Q: The target is a DUF3168 domain-containing protein from Pannonibacter phragmitetus: MAYRGRGEELPGAGGGGPGRAAALDPVPVRGGRGMTGEMALRDALIARLSTDADLTLILGAGHVHDGAPRSAAHPYLTLESITSRPLAGEPDEGMEHQVVLALYSRADSRDEAVKGVMAAAAALYGSSLSLNGWHLADLRAVETSSERLRDGRSWRAALRLRAVAGPED

The starting nanobody, numbered sequentially along its chain, is: QVQLVESGGGLVRTGGSLRLSCAASGSTFRILATKWYRQAPGLQREWIATIYSEGGPSYASSVEGRFTGSRENEETVYLYLNNLEPEDTAVYYCEVQFWGSSGPYWGQGTQVTVSS

Co-folded model of the target and the binder:
């Protein structure tokens, strides 16, 4: 759907962890209890995907990560990126998040990776995710892609999601 | 605008087979998945199968090996129910999920009754 914003500048980068910004960056918008929309969305996505029965059959238990450890067992799904910006120039009212989930597989073909991201999309479809301090207004699976990695033996499938959330109050 | 038509239910004897269908039309979005559920009287709705547009189907353990899902085309999915038993008696529902939409889209259900 078309973006309805006025094209106004976005607030500063979303917060997480230390590395507090240069003096020019504004503090990110936070929901209740100080959690940013990005962090609330990350937590909700990981929780929902970690408990989905079909996805768990594909991945194995404990194979959904915010960032994969170096020794992650294949196949696994990781939240690779979240890009966030104010919705339509109204930062007090909501945020748009673009999320990339990626599944890494060492099967003989792309099939495991593709089925895994399809299962992730289906697990999230129409879900009423609980975002601590935020109201999730919309969550949609937008596209997938798959590719063989340079090692010639691994496959990566990606799922792009679009979310719209606003602070609860 | 999206219309879902479920069909293929009926009365069958133990050991029999049925083919259910779920046809979705009227959407400008591509199908992501068709999911099958069933609900027996007095019980909660139970997921039984997912037929993805890519990547092959998934099944609940209660039906794996007996039920087979397949996609006929962009709009129509079949669920083949084989070796039916009385405990398979239920109303069977499909849910269709679309790319770029938040749905959900459900059919009205089709009754399957398995007699001894």
């Amino acid at each position: 759907m078309a973006y309805r914003g006025r094209g106004e500048e976005l607030p500063g980068a979303g917060g997480g962890g230390p590395g507090r910004a240069a003096a020019l960056d504004p503090v990110p918008v936070r929901g209740g209890r100080g959690m940013t929309g990005e962090m609330a969305l990350r937590d909700a996505l990981i929780a929902r995907l970690s408990t989905d029965a079909d996805l768990t059959l594909i991945l194995g238990a404990g194979h959904v990560h915010d960032g994969a450890p170096r020794s992650a067992a294949h196949p696994y799904l990781t939240l690779e990126s979240i890009t966030s910006r104010p919705l339509a120039g109204e930062p007090d009212e909501g945020m748009e998040h673009q999320v990339v989930l990626a599944l890494y597989s060492r099967a003989d073909s792309r099939d495991e990776a593709v089925k895994g991201v399809m299962a992730a999309a289906a697990a999230l479809y129409g879900s009423s995710l609980s975002l601590n301090g935020w109201h999730l207004a919309d969550l949609r699976a937008v596209e997938t892609s798959s590719e063989r990695l340079r090692d010639g033996r691994s496959w990566r499938a990606a799922l792009r999601l679009r979310a719209v959330a606003g602070p609860e109050d | 605008q999206v219309q879902l038509v479920e069909s293929g239910g009926g009365l069958v004897r133990t050991g029999g087979s049925l083919r259910l269908s779920c046809a979705a039309s009227g959407s400008t979005f591509r199908i992501l998945a068709t999911k099958w559920y069933r609900q027996a009287p007095g019980l909660q709705r139970e997921w039984i199968a997912t037929i993805y547009s890519e990547g092959g189907p998934s099944y609940a353990s209660s039906v794996e090996g007996r039920f087979t899902g397949s996609r006929e085309n962009e709009e129509t999915v079949y669920l083949y129910l084989n070796n039916l038993e009385p405990e398979d008696t239920a109303v069977y529902y499909c849910e269709v999920q679309f790319w770029g939409s938040s749905g959900p889209y459900w059919g009205q259900g089709t009754q399957v009754t398995v007699s001894s």

How does it sit?

A: Every structure and outcome here is a model's prediction, untested by experiment. The binder covers a target helix, with L32 against M118, A121 and A122, Y52 against K115, M118 and A119, and Q97 against A122 and Y125. Binder Y52 and S58 hydrogen-bond to target D54, while CDR3 reaches a target strand at R140 and A141.

Q: What happens with G56K in CDR2 and G100R in CDR3? G56 grazes target K115, and G100's backbone hydrogen-bonds to target R140.

A: The predicted effect is strongly negative, and no reliable pose emerges. Both swaps put a long, positive side chain near a positive target residue, so repulsion or crowding may be responsible.

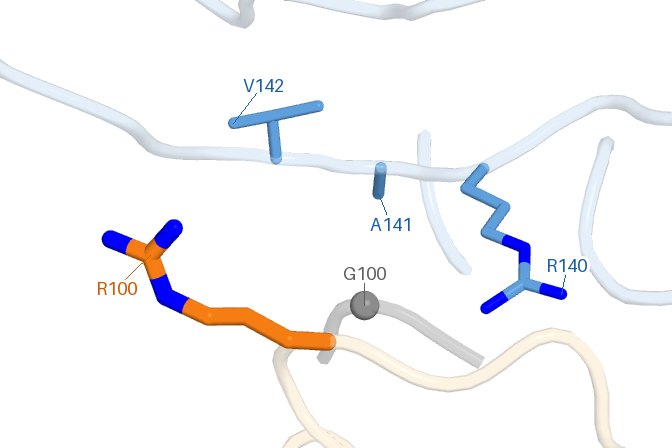
G100R near target R140, A141 and V142, with the variant laid onto the earlier pose, the old side chain gray, the new one orange and the target blue. Here and below, any dashes link polar atoms that lie close in one sampled model; the text counts only contacts that most of the models share.

Q: Next come L32P in CDR1 and S102P in CDR3. L32 rests on the target helix, while S102 only brushes Y125 and nearby residues.

A: Predicted affinity is lower. Of its helix contacts, position 32 keeps only target A122, and P102 has no lasting partner. The binder shifts and loses its hydrogen bonds to target D54. Proline may cover too little surface or constrain either loop awkwardly.

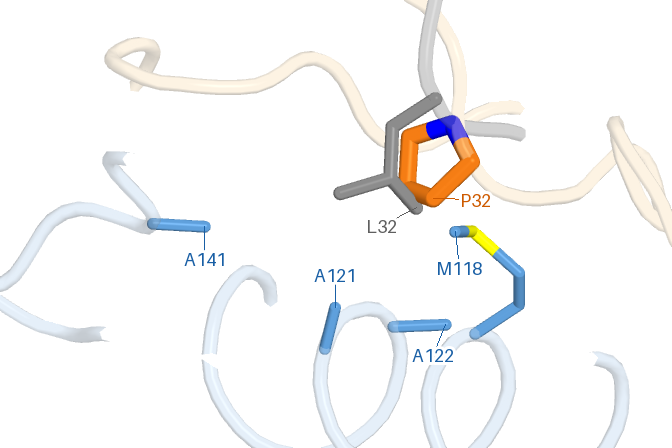
L32P beside target M118, A121, A122 and A141.

Q: And G56S with S102D, at two positions that only skim the target?

A: The calculation finds essentially no difference, so the start remains the current lead. D102 forms a salt bridge with target R4, but binder Q97 and F98 lose their contacts with Y125 as the pose moves. The gains and losses may cancel.

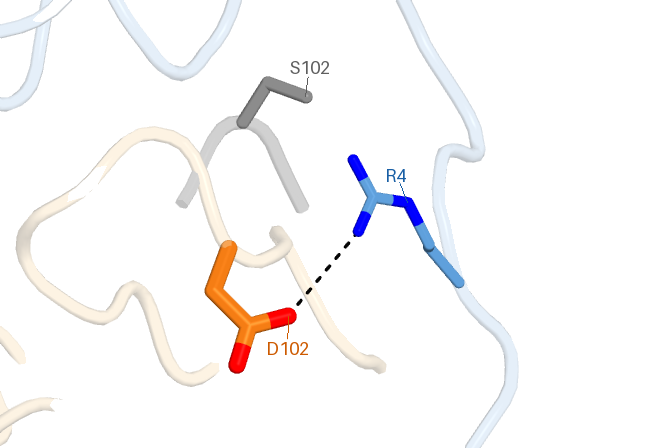
S102D and target R4, with the old binder laid onto the new pose.

Q: What about Q97F alone, where the CDR3 glutamine lies against target A122 and Y125?

A: It is predicted to bind more tightly and becomes the current lead. F97 sits on target A122 and G126, whose small size probably lets a flat, nonpolar ring approach closely. The binder also resettles, with K35 pairing with target D54 as Y52 and S58 release it.

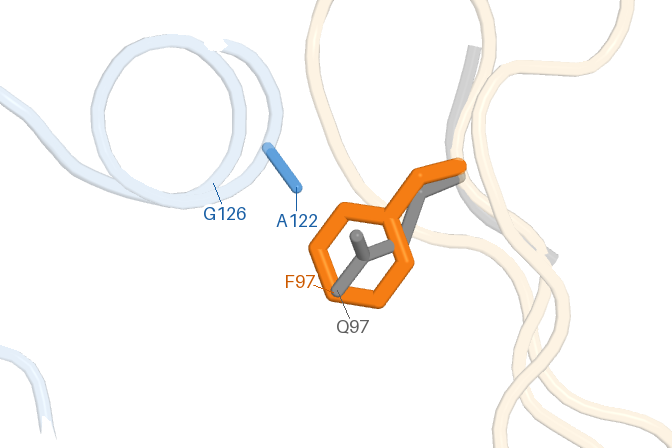
Q97F against target A122 and G126, with the old binder laid onto the new pose.

Q: S101 in CDR3 makes only glancing contact with target Y125. What does S101D do?

A: Predicted affinity is about unchanged, and the swap is not kept. The pose moves, but the aspartate still only grazes Y125, with no evident partner for its charge.

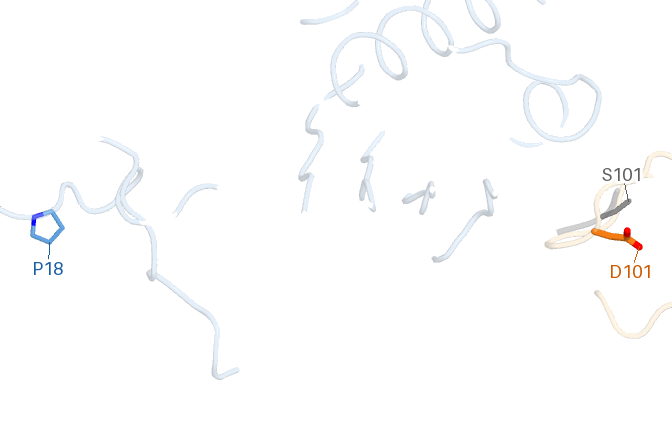
S101D, shown with target P18.

Q: Suppose S101D comes with G55A, at a CDR2 glycine lightly touching target D111, V114 and K115.

A: The pair is favored by the calculation, and both swaps enter the current lead. A55 packs against target K115, while D101 remains peripheral. Binder Y52 regains its bond to target D54, and K35 switches to target D52. Since S101D alone was neutral, the added methyl group is the likelier cause, though the swaps could cooperate.

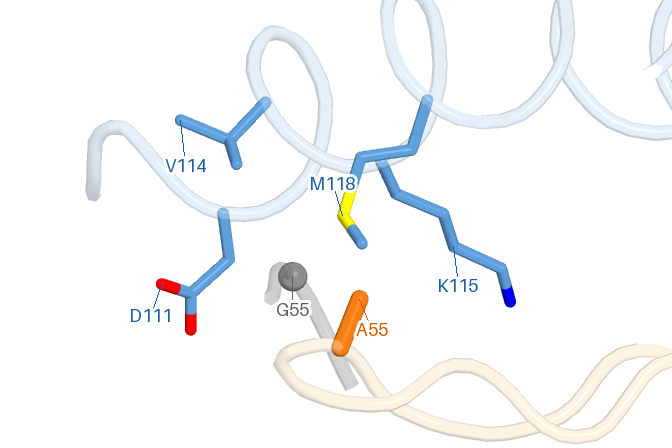
G55A beside target D111, V114, K115 and M118.

Q: How about T50Y with F98I? T50 in CDR2 hydrogen-bonds to target D54, and F98 in CDR3 brushes Y125.

A: Predicted binding is far weaker, with no dependable placement of the binder. Tyrosine may be too bulky for the threonine's spot, though the isoleucine could also disturb CDR3.

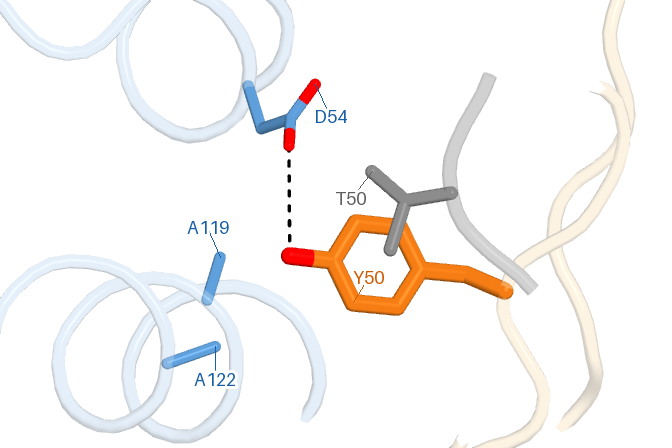
T50Y near target D54, A119 and A122.

Q: And E54K with D101S? The binder's E54, in CDR2, grazes target M118, while D101 grazes Y125 and R140.

A: The calculation strongly disfavors them and yields no trustworthy pose. Serine at 101 was tolerated earlier, which casts suspicion on the charge reversal near a helix carrying K115. Both swaps make the binder more positive, however, and their effects are not separated.

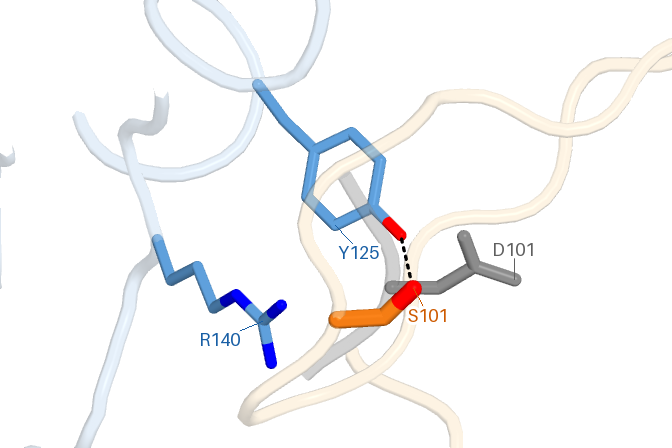
D101S near target Y125 and R140.

Q: Staying in CDR3, what of F98Y and P104A? F98 skims target Y125, and P104 packs against it.

A: The predicted effect is positive, making this the current lead. Both new residues touch Y125 only lightly, while binder S102 gains a hydrogen bond to target D138. Removing proline may let the loop settle better, but the direct contacts explain little.

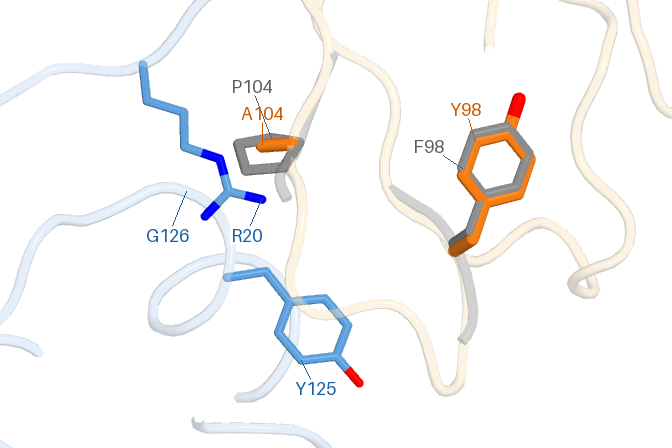
P104A and F98Y with target R20, Y125 and G126, the old binder laid onto the new pose.

Q: Now take A55G and W99L. A55 leans on target K115, and W99 in CDR3 spans M118, A121, A141 and T144.

A: Predicted affinity is much lower. G55 only brushes the helix, and L99 holds just target A141 and V142. New backbone bonds form in the shifted pose, but binder L32 loses A122 and Y125. Leucine seems too small to bridge helix and strand, and the lost methyl at 55 may add to the cost.

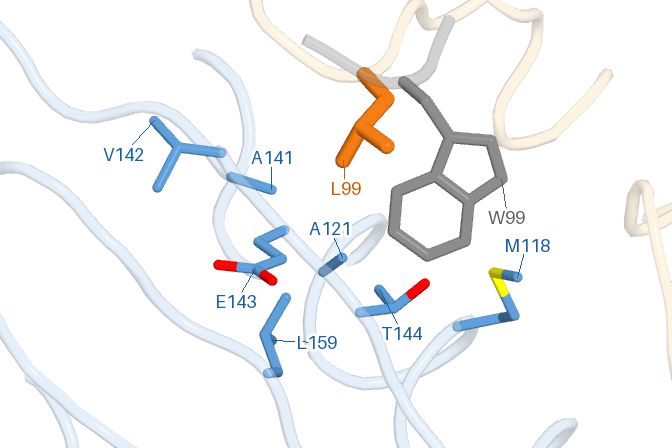
W99L among target M118, A121, A141, V142, E143, T144 and L159.

Q: What does L32Y do, given that the leucine covers target M118, A121, A122 and Y125?

A: The predicted effect is neutral, so leucine stays. Y32 still covers the first three and hydrogen-bonds to the backbone of A121 and A122. Binder W99 loses M118, though, which may offset that gain.

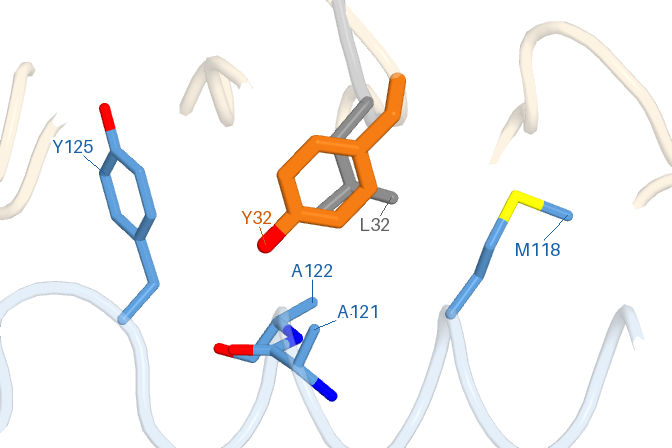
L32Y against target M118, A121, A122 and Y125.

Q: What if A55W accompanies W99L, replacing the alanine on target K115 and the tryptophan between helix and strand?

A: This design is predicted to bind much more weakly. W55 reaches target D111, V114 and M118, but L99 hardly engages anything, and binder P57 loses its backbone bond to K115. Both designs carrying W99L fall steeply, suggesting that the large ring matters, although each also changes position 55.

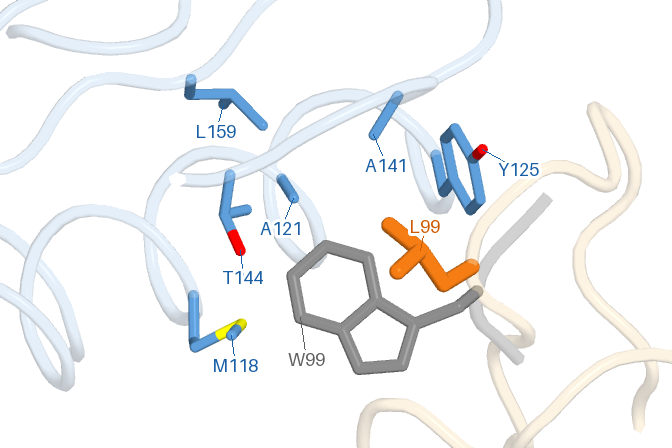
W99L with target M118, A121, Y125, A141, T144 and L159.

Q: Consider L32V and Y98H. L32 lies across the target helix, and Y98 just reaches Y125.

A: They are disfavored by the calculation. V32 retains only target Y125, H98 remains marginal, and binder W99 loses M118. The shorter valine probably leaves the helix less well covered, though histidine may contribute to the drop.

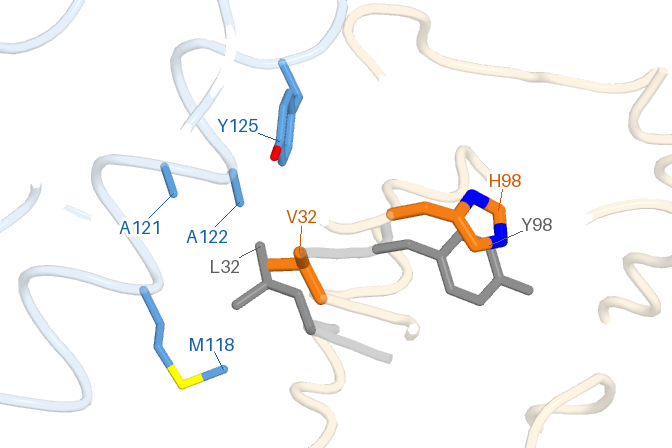
L32V and Y98H near target M118, A121, A122 and Y125.

Q: And F29S with S102Y? F29 in CDR1 has no persistent target contact, while S102 bonds to D138 and rests on R140.

A: Predicted affinity is higher, and both swaps join the current lead. S29 also has no lasting contact. Y102 packs against target R6, Y125, D138 and L139, and its backbone bonds to R4. In the shifted pose, binder D101 forms a salt bridge with R4, and the backbones of A104 and W99 bond to target G5 and Y125. The ring plausibly ties the target's N-terminal segment to the main site, although F29S could act indirectly.

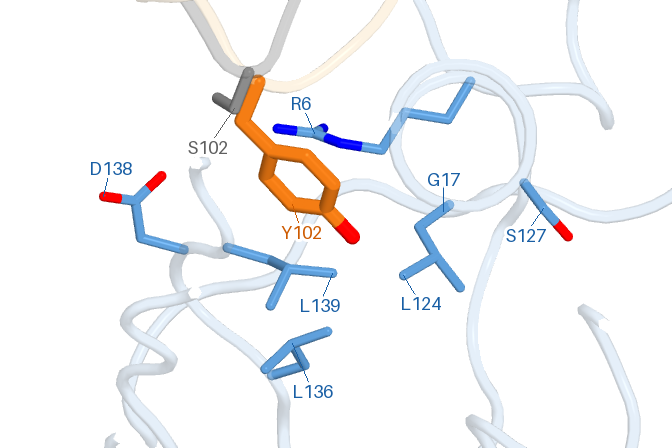
S102Y among target R6, G17, L124, S127, L136, D138 and L139.

Q: How do L32F and Y105R fare? L32 covers target M118, A121 and A122, and Y105 in CDR3 both packs against and hydrogen-bonds to R4.

A: Their predicted effect is negative. F32 keeps those helix contacts and adds Y125, but R105 finds no stable partner, and binder D101 and Y102 lose their bonds to R4. Placing arginine near the target's arginine is a plausible cause.

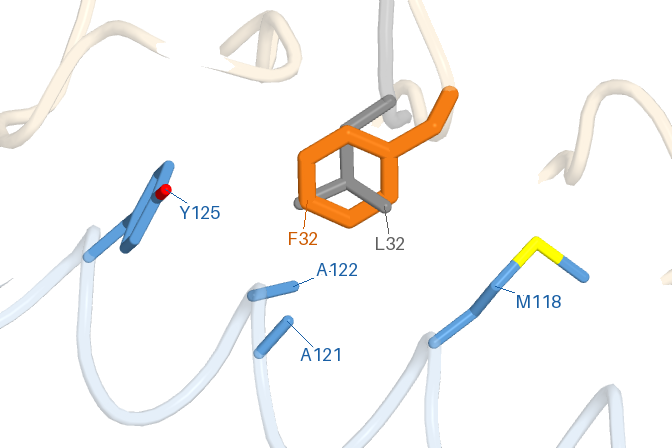
L32F against target M118, A121, A122 and Y125.

Q: What about Y98F with Y102S? Y98 brushes target Y125, while Y102 contacts R4, R6, Y125, D138 and L139.

A: The design is predicted to bind more weakly. F98 touches as lightly as before, but S102 merely skims the surface. Binder W99 loses its bond to Y125, and W106 leaves target P11. This supports a role for the ring at 102 without isolating it.

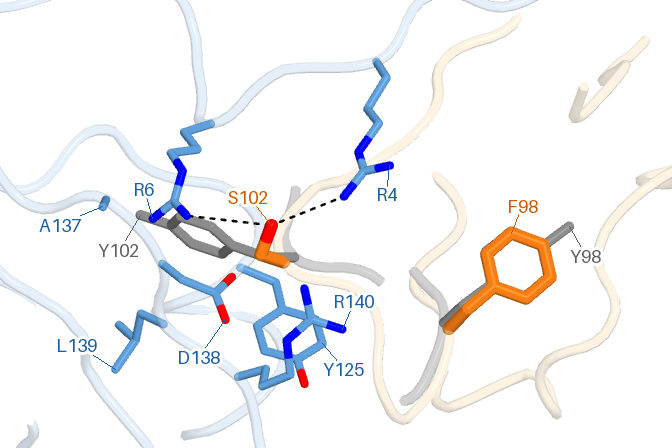
Y102S and Y98F with target R4, R6, Y125, A137, D138, L139 and R140.

Q: D101G and Y105H change two binder residues that hold target R4, one by a salt bridge and one by packing and a hydrogen bond. What follows?

A: Predicted affinity is lower. G101 only grazes the target, H105 makes no consistent contact, and binder Y102 loses R4 and R6. These CDR3 contacts appear to support one another.

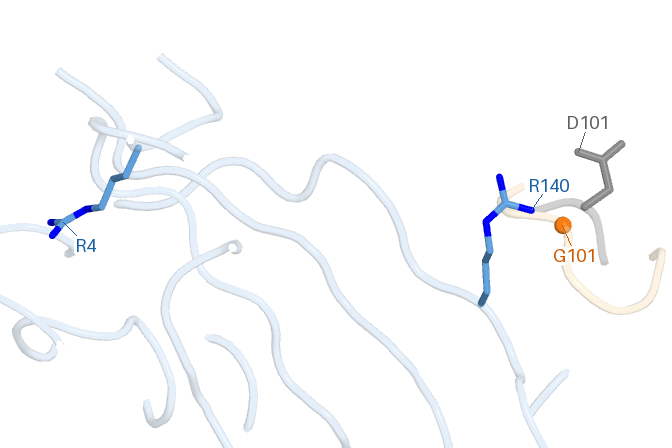
D101G near target R4 and R140.

Q: And D101A with A104P? D101 pairs with target R4, and A104 makes a backbone-to-backbone hydrogen bond with G5.

A: The calculation heavily disfavors this pair. A101's backbone bonds to target Y125 and P104 rests on G126, replacing the links to R4 and G5. Binder F97 and W99 also lose helix contacts. Alanine has no charge and proline no backbone NH, so both may loosen the hold on the target's N-terminal strand.

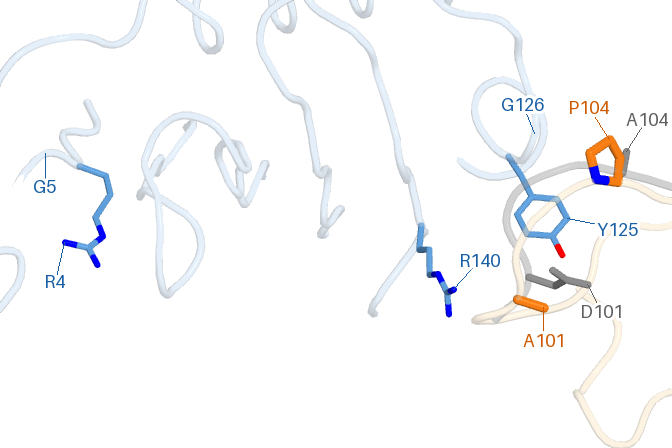
A104P and D101A with target R4, G5, Y125, G126 and R140.

Q: Which design is best overall?

A: It carries F29S, G55A, Q97F, F98Y, S101D, S102Y and P104A, and is predicted to bind far more tightly than the start, with a confidently modelled interface. Its sequence is: QVQLVESGGGLVRTGGSLRLSCAASGSTSRILATKWYRQAPGLQREWIATIYSEAGPSYASSVEGRFTGSRENEETVYLYLNNLEPEDTAVYYCEVFYWGDYGAYWGQGTQVTVSS

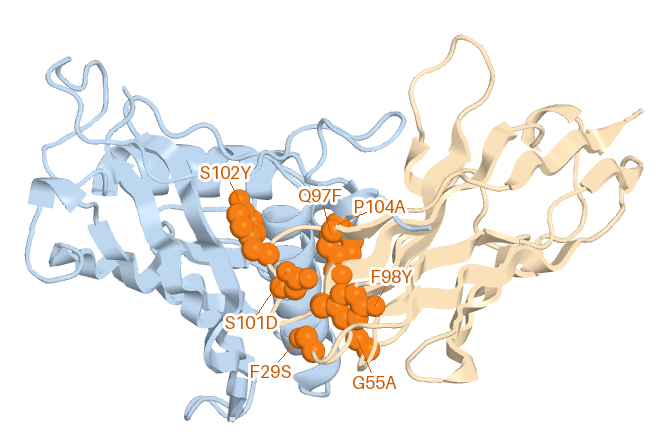
The final complex, with the target pale blue, the binder pale orange and side chains that differ from the start as orange spheres.

Q: So what does this target want from a binder?

A: The predictions favor nonpolar coverage of the target helix from M118 to G126. On the binder, that means leucine or tyrosine at 32, phenylalanine at 97 and tryptophan at 99, which also reaches the target strand at A141. Alanine at 55 suits target K115, while binder T50, Y52 and S58 supply hydroxyl groups to target D54.

They also favor a CDR3 that holds the target's N-terminal segment, with aspartate at 101, tyrosines at 102 and 105, and alanine at 104 for backbone pairing. The aspartate finds its salt bridge only once the loop engages R4.

The calculations argue against designs that add positive charge near target K115, R140 or R4, shrink binder 32, 99 or 102, enlarge 50, or put proline at 102 or 104. Those warnings come from paired swaps, so the share belonging to each position remains uncertain.